# A minibinder against the Sog VWFC domain

The starting design is a 72-residue minibinder that lays its second and third helices against the VWFC domain of Sog, a dorsal-ventral patterning protein from Drosophila melanogaster.

Target: TECQFGKVLRELGSTWYADLGPPFGVMYCIKCECVAIPKKRRIVARVQCRNIKNECPPAKCDDPISLPGKCCKTCP

Starting design: SPEVRALRQQVINTLRQVVKLYREQGSKKAAHADIILEIIEKGDFDEAFFARNFKRLKNFLRKLRRELKRLQ

Predicted starting complex, target first:
């Protein structure tokens, strides 16, 4: 029992950032999870993704920057 | 560029149809495709992005049309 995301198989409980493939790339603000959903008498694996931009901690500086591979802005 | 604008709209229109059919058929491919559609519709992949990646996105559209045909 596992999830499929694009061409990749993901184990139950795993998380990853949404890799949309070229030319779109990886969406580091989109975090996906393979979750077990009870359905009647069985468990179904389903991908659930969310935008985590509103979960970013407040920056500790006046001019935070965006780094490649990071959703949240960071302080230099 | 009218060609870039047209390509972007064609990708959006075709991808909407593909995502709809994936969801209706319970396809495991729906989640991945839906995120692509969402990001394009939000404007993150704008006309400038489509211009920079014109050949790759024409190929993406060709693949989407093939997939749409398969799903129908």
């Amino acid at each position: 029992t596992e999830c499929q995301f694009g061409k990749v198989l993901r184990e139950l409980g795993s998380t990853w950032y949404a890799d949309l493939g070229p030319p779109f790339g990886v969406m580091y603000c989109i975090k996906c999870e393979c979750v077990a959903i009870p359905k009647k008498r069985r468990i179904v694996a389903r991908v659930q993704c969310r935008n985590i931009k509103n979960e970013c901690p407040p920056a500790k500086c006046d001019d935070p920057i965006s780094l490649p591979g990071k959703c949240c802005k960071t302080c230099p | 560029s009218p060609e870039v604008r047209a390509l972007r709209q064609q990708v959006i229109n075709t991808l909407r149809q593909v995502v709809k059919l994936y969801r209706e058929q319970g396809s495991k491919k729906a989640a991945h495709a839906d995120i692509i559609l969402e990001i394009i519709e939000k404007g993150d992949f704008d006309e400038a992005f489509f211009a920079r990646n014109f050949k790759r996105l024409k190929n993406f559209l060709r693949k989407l049309r093939r997939e749409l045909k398969r799903l129908q």

On the binder's helix 2, A31, H32 and I35 cover a patch formed by target F5, L20, V47 and C49, and H32 hydrogen-bonds to the backbone of target D19. The rest of that helix, the following loop and helix 3 surround a hydrophobic target loop bearing P23, F24 and M27.

All structures and outcomes here are computed, with no experiment behind them. Each trial alters the parent sequence, the best design so far. Residues belong to the binder unless marked as the target's.

## Helix 2 and the aromatic contacts

What happens with H32→M in helix 2? The variant scores below the parent sequence. Methionine still touches target F5 and L20 but loses target G6 and the hydrogen bond to target D19, suggesting that hydrophobic contact alone cannot replace the polar ring.

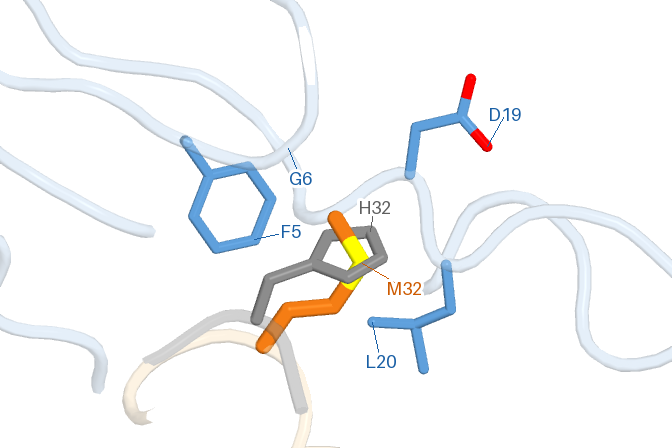
H32→M, with the old side chain in gray, the new one in orange, and target F5, G6, D19 and L20 in blue. Here and below, any dashes link polar atoms that lie close in one sampled model; the description keeps to bonds found in a majority of the models.

How does F45→I fare in the loop after helix 2? It is predicted to bind more weakly. Isoleucine reaches target F24 and M27 as phenylalanine does, but A31 leaves target V47, and I35 leaves target F5 and L20. The smaller side chain may change how the binder sits.

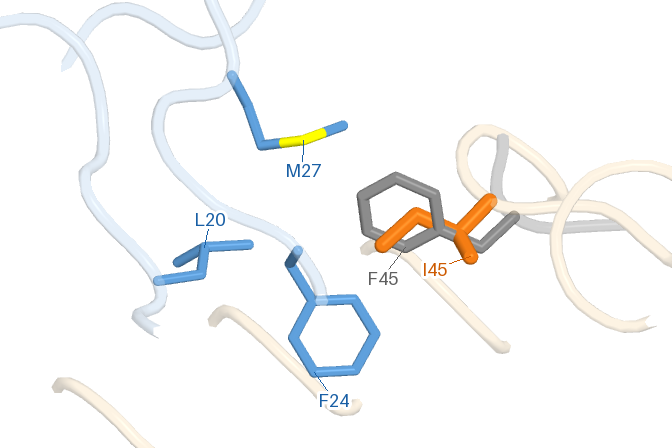
F45→I near target L20, F24 and M27, with the old binder laid onto the new pose.

Does F60→Y in helix 3 make a difference? It scores level with the parent sequence and is not kept. Either ring rests against target F24, and the added hydroxyl finds no target partner.

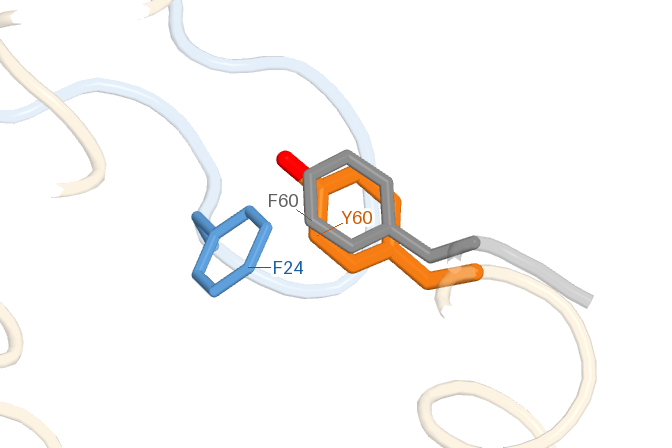
F60→Y beside target F24.

What follows from combining H32→V and I36→L in helix 2 with F49→Y and N53→W in helix 3? Predicted binding is far weaker. Of histidine's partners, V32 retains only target F5, while L36 preserves the contacts with target L20 and F24. Y49 trades packing against target P23 and F24 for a hydrogen bond to that proline's backbone, and W53 loses steady contact. Thinner hydrophobic coverage may be responsible, but no single substitution can be blamed.

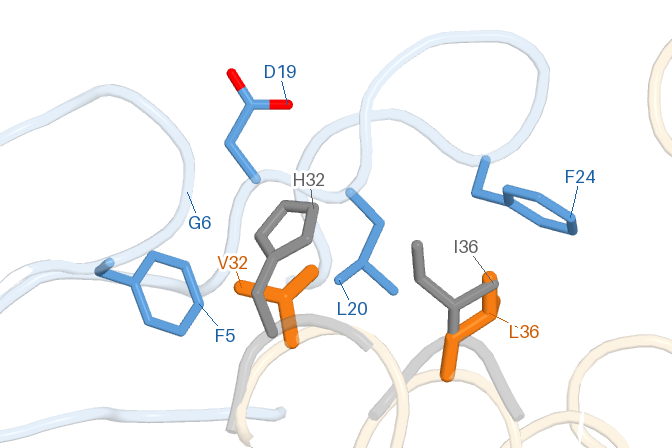
H32→V and I36→L with target F5, G6, D19, L20 and F24.

And A31→W, H32→S, F49→M and F60→I, across the same helices? This set scores far below the parent sequence. The binder cannot be placed reliably, so its new contacts are unknown. Crowding at target V47 and the removal of rings beside target F5 and F24 are possible causes.

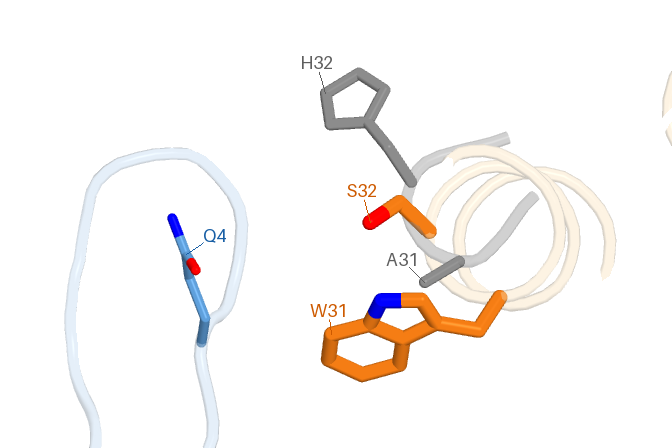
H32→S and A31→W near target Q4, with the old binder laid onto the new pose.

## Along the target's strands and hydrophobic loop

What does I35→V do in the middle of helix 2? The variant is predicted to bind more tightly and becomes the parent sequence. Valine keeps isoleucine's contacts with target F5, L20 and C49, while A31 gains target F5 and I39 gains target I30. A shorter side chain may let the helix settle closer.

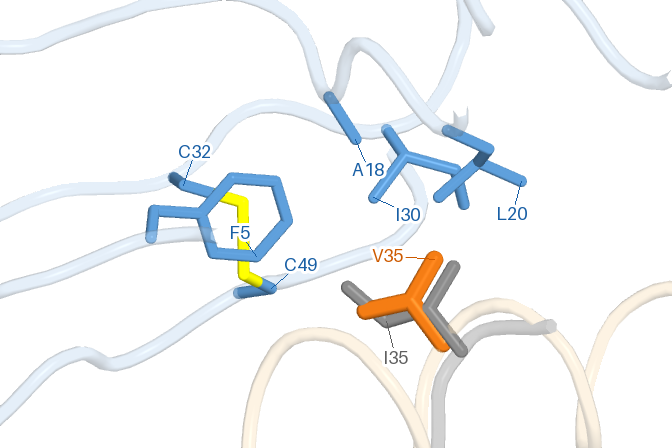
I35→V among target F5, A18, L20, I30, C32 and C49.

How does L57→I in helix 3 compare? It scores below the parent sequence. Leucine touches target P23 and F24, whereas isoleucine reaches only the proline. Branching nearer the backbone probably leaves it short of the aromatic ring.

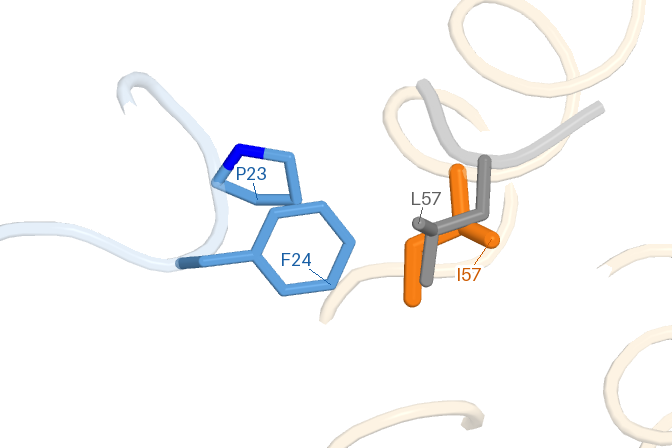
L57→I beside target P23 and F24.

What is the effect of E38→Y in helix 2? It scores above the parent sequence and is carried forward. Glutamate has no steady partner, but tyrosine lies against target I30 and hydrogen-bonds to target N51. A ring with a polar tip seems to suit these neighboring strand residues, outweighing the lost contact between I40 and target F24.

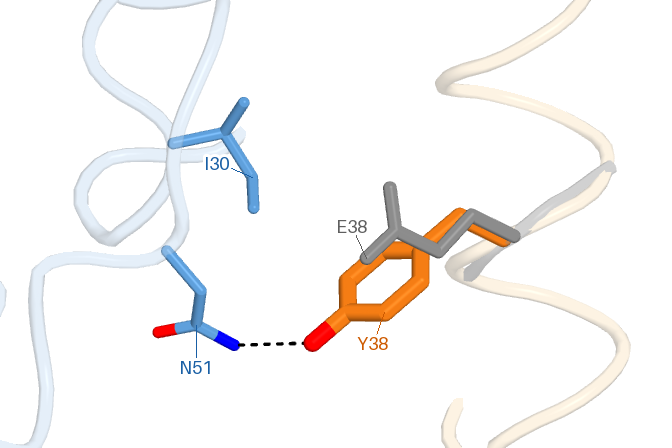
E38→Y with target I30 and N51.

What about H32→V on its own? The design is predicted to bind far more weakly. Valine still meets target F5, G6 and L20, but its side chain cannot hydrogen-bond to target D19. Nearby, K28 leaves target Q4, and A31 leaves target F5 and V47. This end of the helix appears to loosen, and new hydrogen bonds from Y38 and D44 do not compensate.

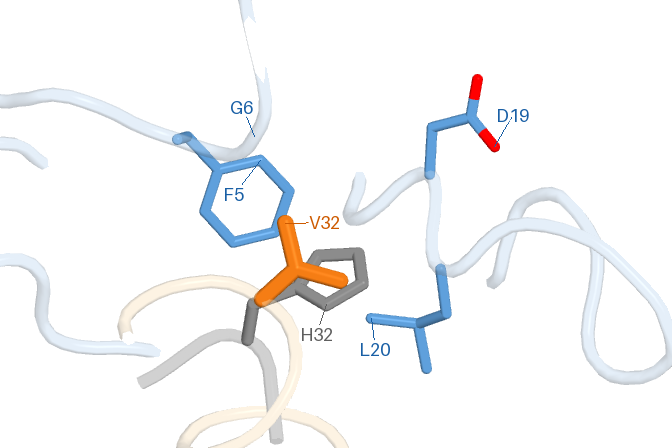
H32→V with target F5, G6, D19 and L20.

## Around target P23 and F24

How do I36→L, F45→W, N53→Q and R56→F, running from helix 2 to helix 3, fare together? They score below the parent sequence. Each position keeps its partners, and F56 adds target F24. However, F49 loses target P23, and L57 loses target P23 and F24. The new rings may displace their neighbors, though the individual effects cannot be separated.

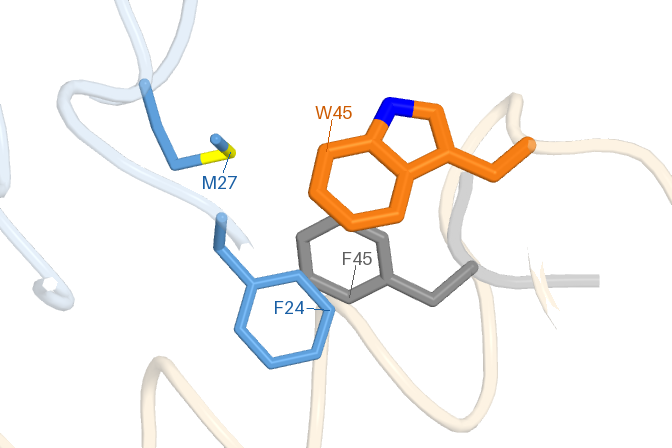
F45→W near target F24 and M27, with the old binder laid onto the new pose.

What does R56→W do in helix 3? Predicted binding is about unchanged, and the parent sequence stays. Tryptophan adds target F24 to arginine's contact with target P23, but L57 loses both, and H32 loses its hydrogen bond. Gains and losses may cancel, which also cautions against explaining histidine's value by that bond alone.

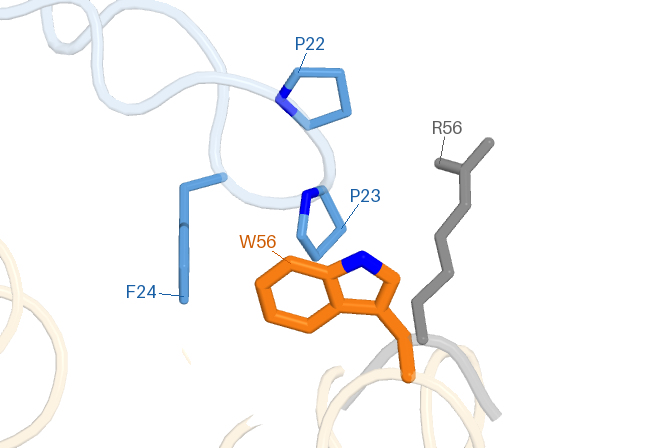
R56→W beside target P22, P23 and F24.

And R56→K? It scores about the same as the parent sequence, so arginine remains. Lysine preserves the positive charge and the contact with target P23, consistent with a tolerant position.

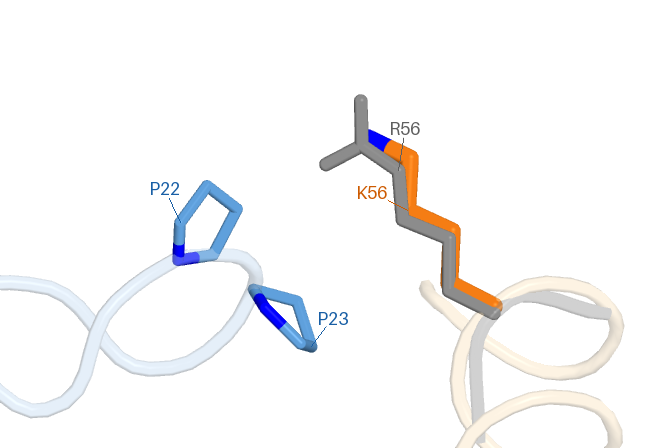
R56→K beside target P22 and P23.

## Helix 2 and the connecting loop

What comes of A31→P in helix 2, D44→E and F45→I in the loop, and L57→I in helix 3? The combination scores slightly above the parent sequence, and all four are carried forward. P31 keeps alanine's contacts with target F5 and V47. Where aspartate has no steady partner, the longer E44 forms a hydrogen bond with target N51 and a salt bridge with target K53.

Meanwhile, I45 loses target M27 and I57 only grazes target P23, but I39 gains target L20 and F24, and I40 regains target F24. F45→I and L57→I each score lower alone in earlier backgrounds, so the new polar contacts may offset them, although no trial isolates D44→E.

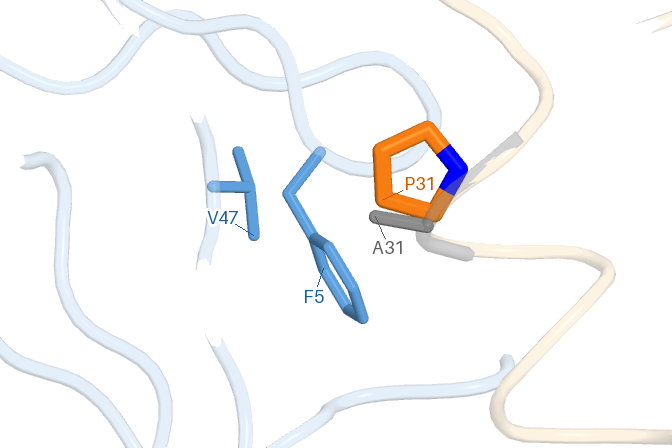
A31→P beside target F5 and V47.

What if V35→K, Y38→L and I39→F in helix 2 accompany I45→F in the loop? The result scores far below the parent sequence. No dependable placement emerges, so contacts cannot explain it. Lysine may bury a charge among target F5, L20 and C49, and leucine lacks tyrosine's hydroxyl for target N51, but the added phenylalanines could also contribute.

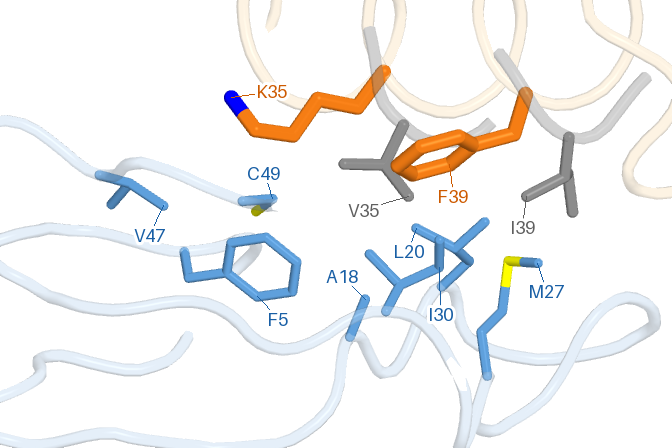
I39→F and V35→K with target F5, A18, L20, M27, I30, V47 and C49.

Does K42→N, at the end of helix 2, matter? Predicted binding holds steady, and the substitution is not kept. Neither side chain makes lasting contact with the target.

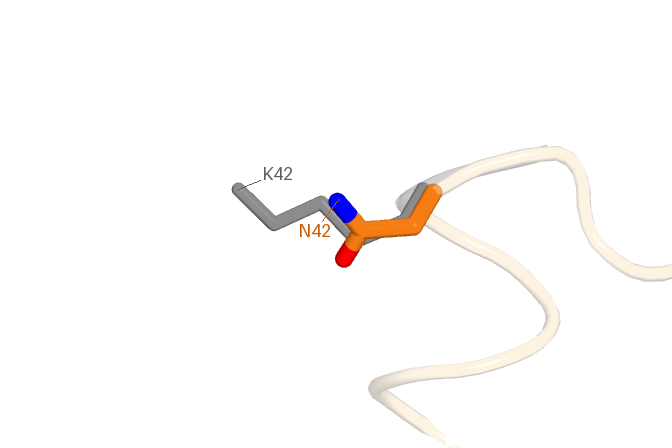
K42→N, with no target residue close enough to draw.

How does I36→M in helix 2 compare? It is predicted to bind more weakly. Methionine keeps target L20 but loses target F24, and K28, P31 and V35 also shed contacts, despite gains at E44, I45 and I57. Compact isoleucine may brace this part of the interface better than a flexible chain.

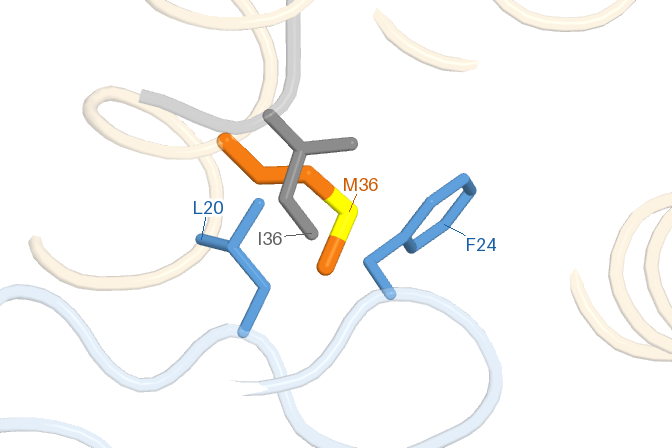
I36→M with target L20 and F24.

What happens when P31→A restores alanine in helix 2? The variant scores level with the parent sequence, which keeps its proline. Both residues touch target F5 and V47, so proline is unlikely to explain the gain of the combination that introduces it.

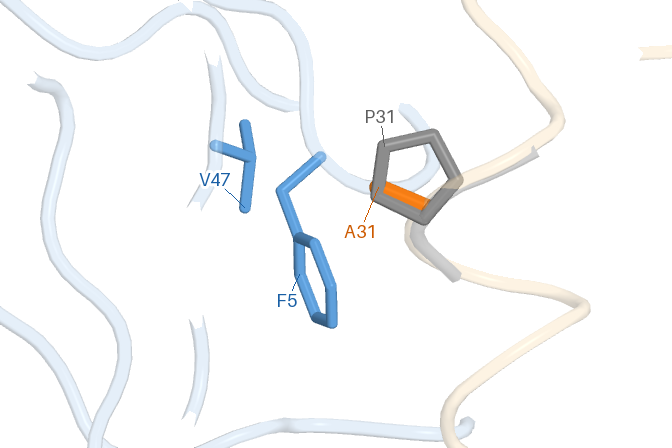
P31→A beside target F5 and V47.

## The whole interface

The best design carries A31→P, I35→V, E38→Y, D44→E, F45→I and L57→I. It scores far above the starting design, and its interface is predicted with confidence.

Final design: SPEVRALRQQVINTLRQVVKLYREQGSKKAPHADVILYIIEKGEIDEAFFARNFKRIKNFLRKLRRELKRLQ

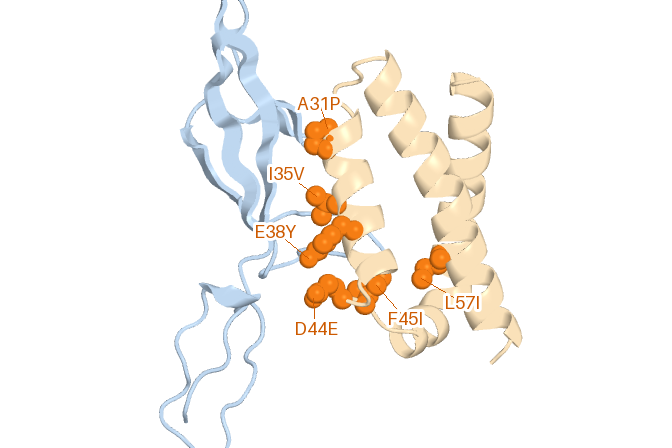
The final complex, with the target in pale blue, the binder in pale orange and side chains that differ from the start as orange spheres.

The predictions favor an interface carried by helix 2: histidine at 32 against target F5 and the backbone of target D19, a small hydrophobic valine at 35, isoleucine at 36 spanning target L20 and F24, and tyrosine at 38 meeting target I30 and N51. Hydrophobic side chains at 39, 40, 45, 49 and 60 surround target F24, and glutamate at 44 plausibly helps by pairing with target N51 and K53. Positions 31, 42 and 56 tolerate the single substitutions tried.

They disfavor methionine or valine at 32, methionine at 36, and isoleucine introduced alone at 45 or 57. Bulk at 31 and charge at 35 also look risky, although that evidence comes only from combined substitutions.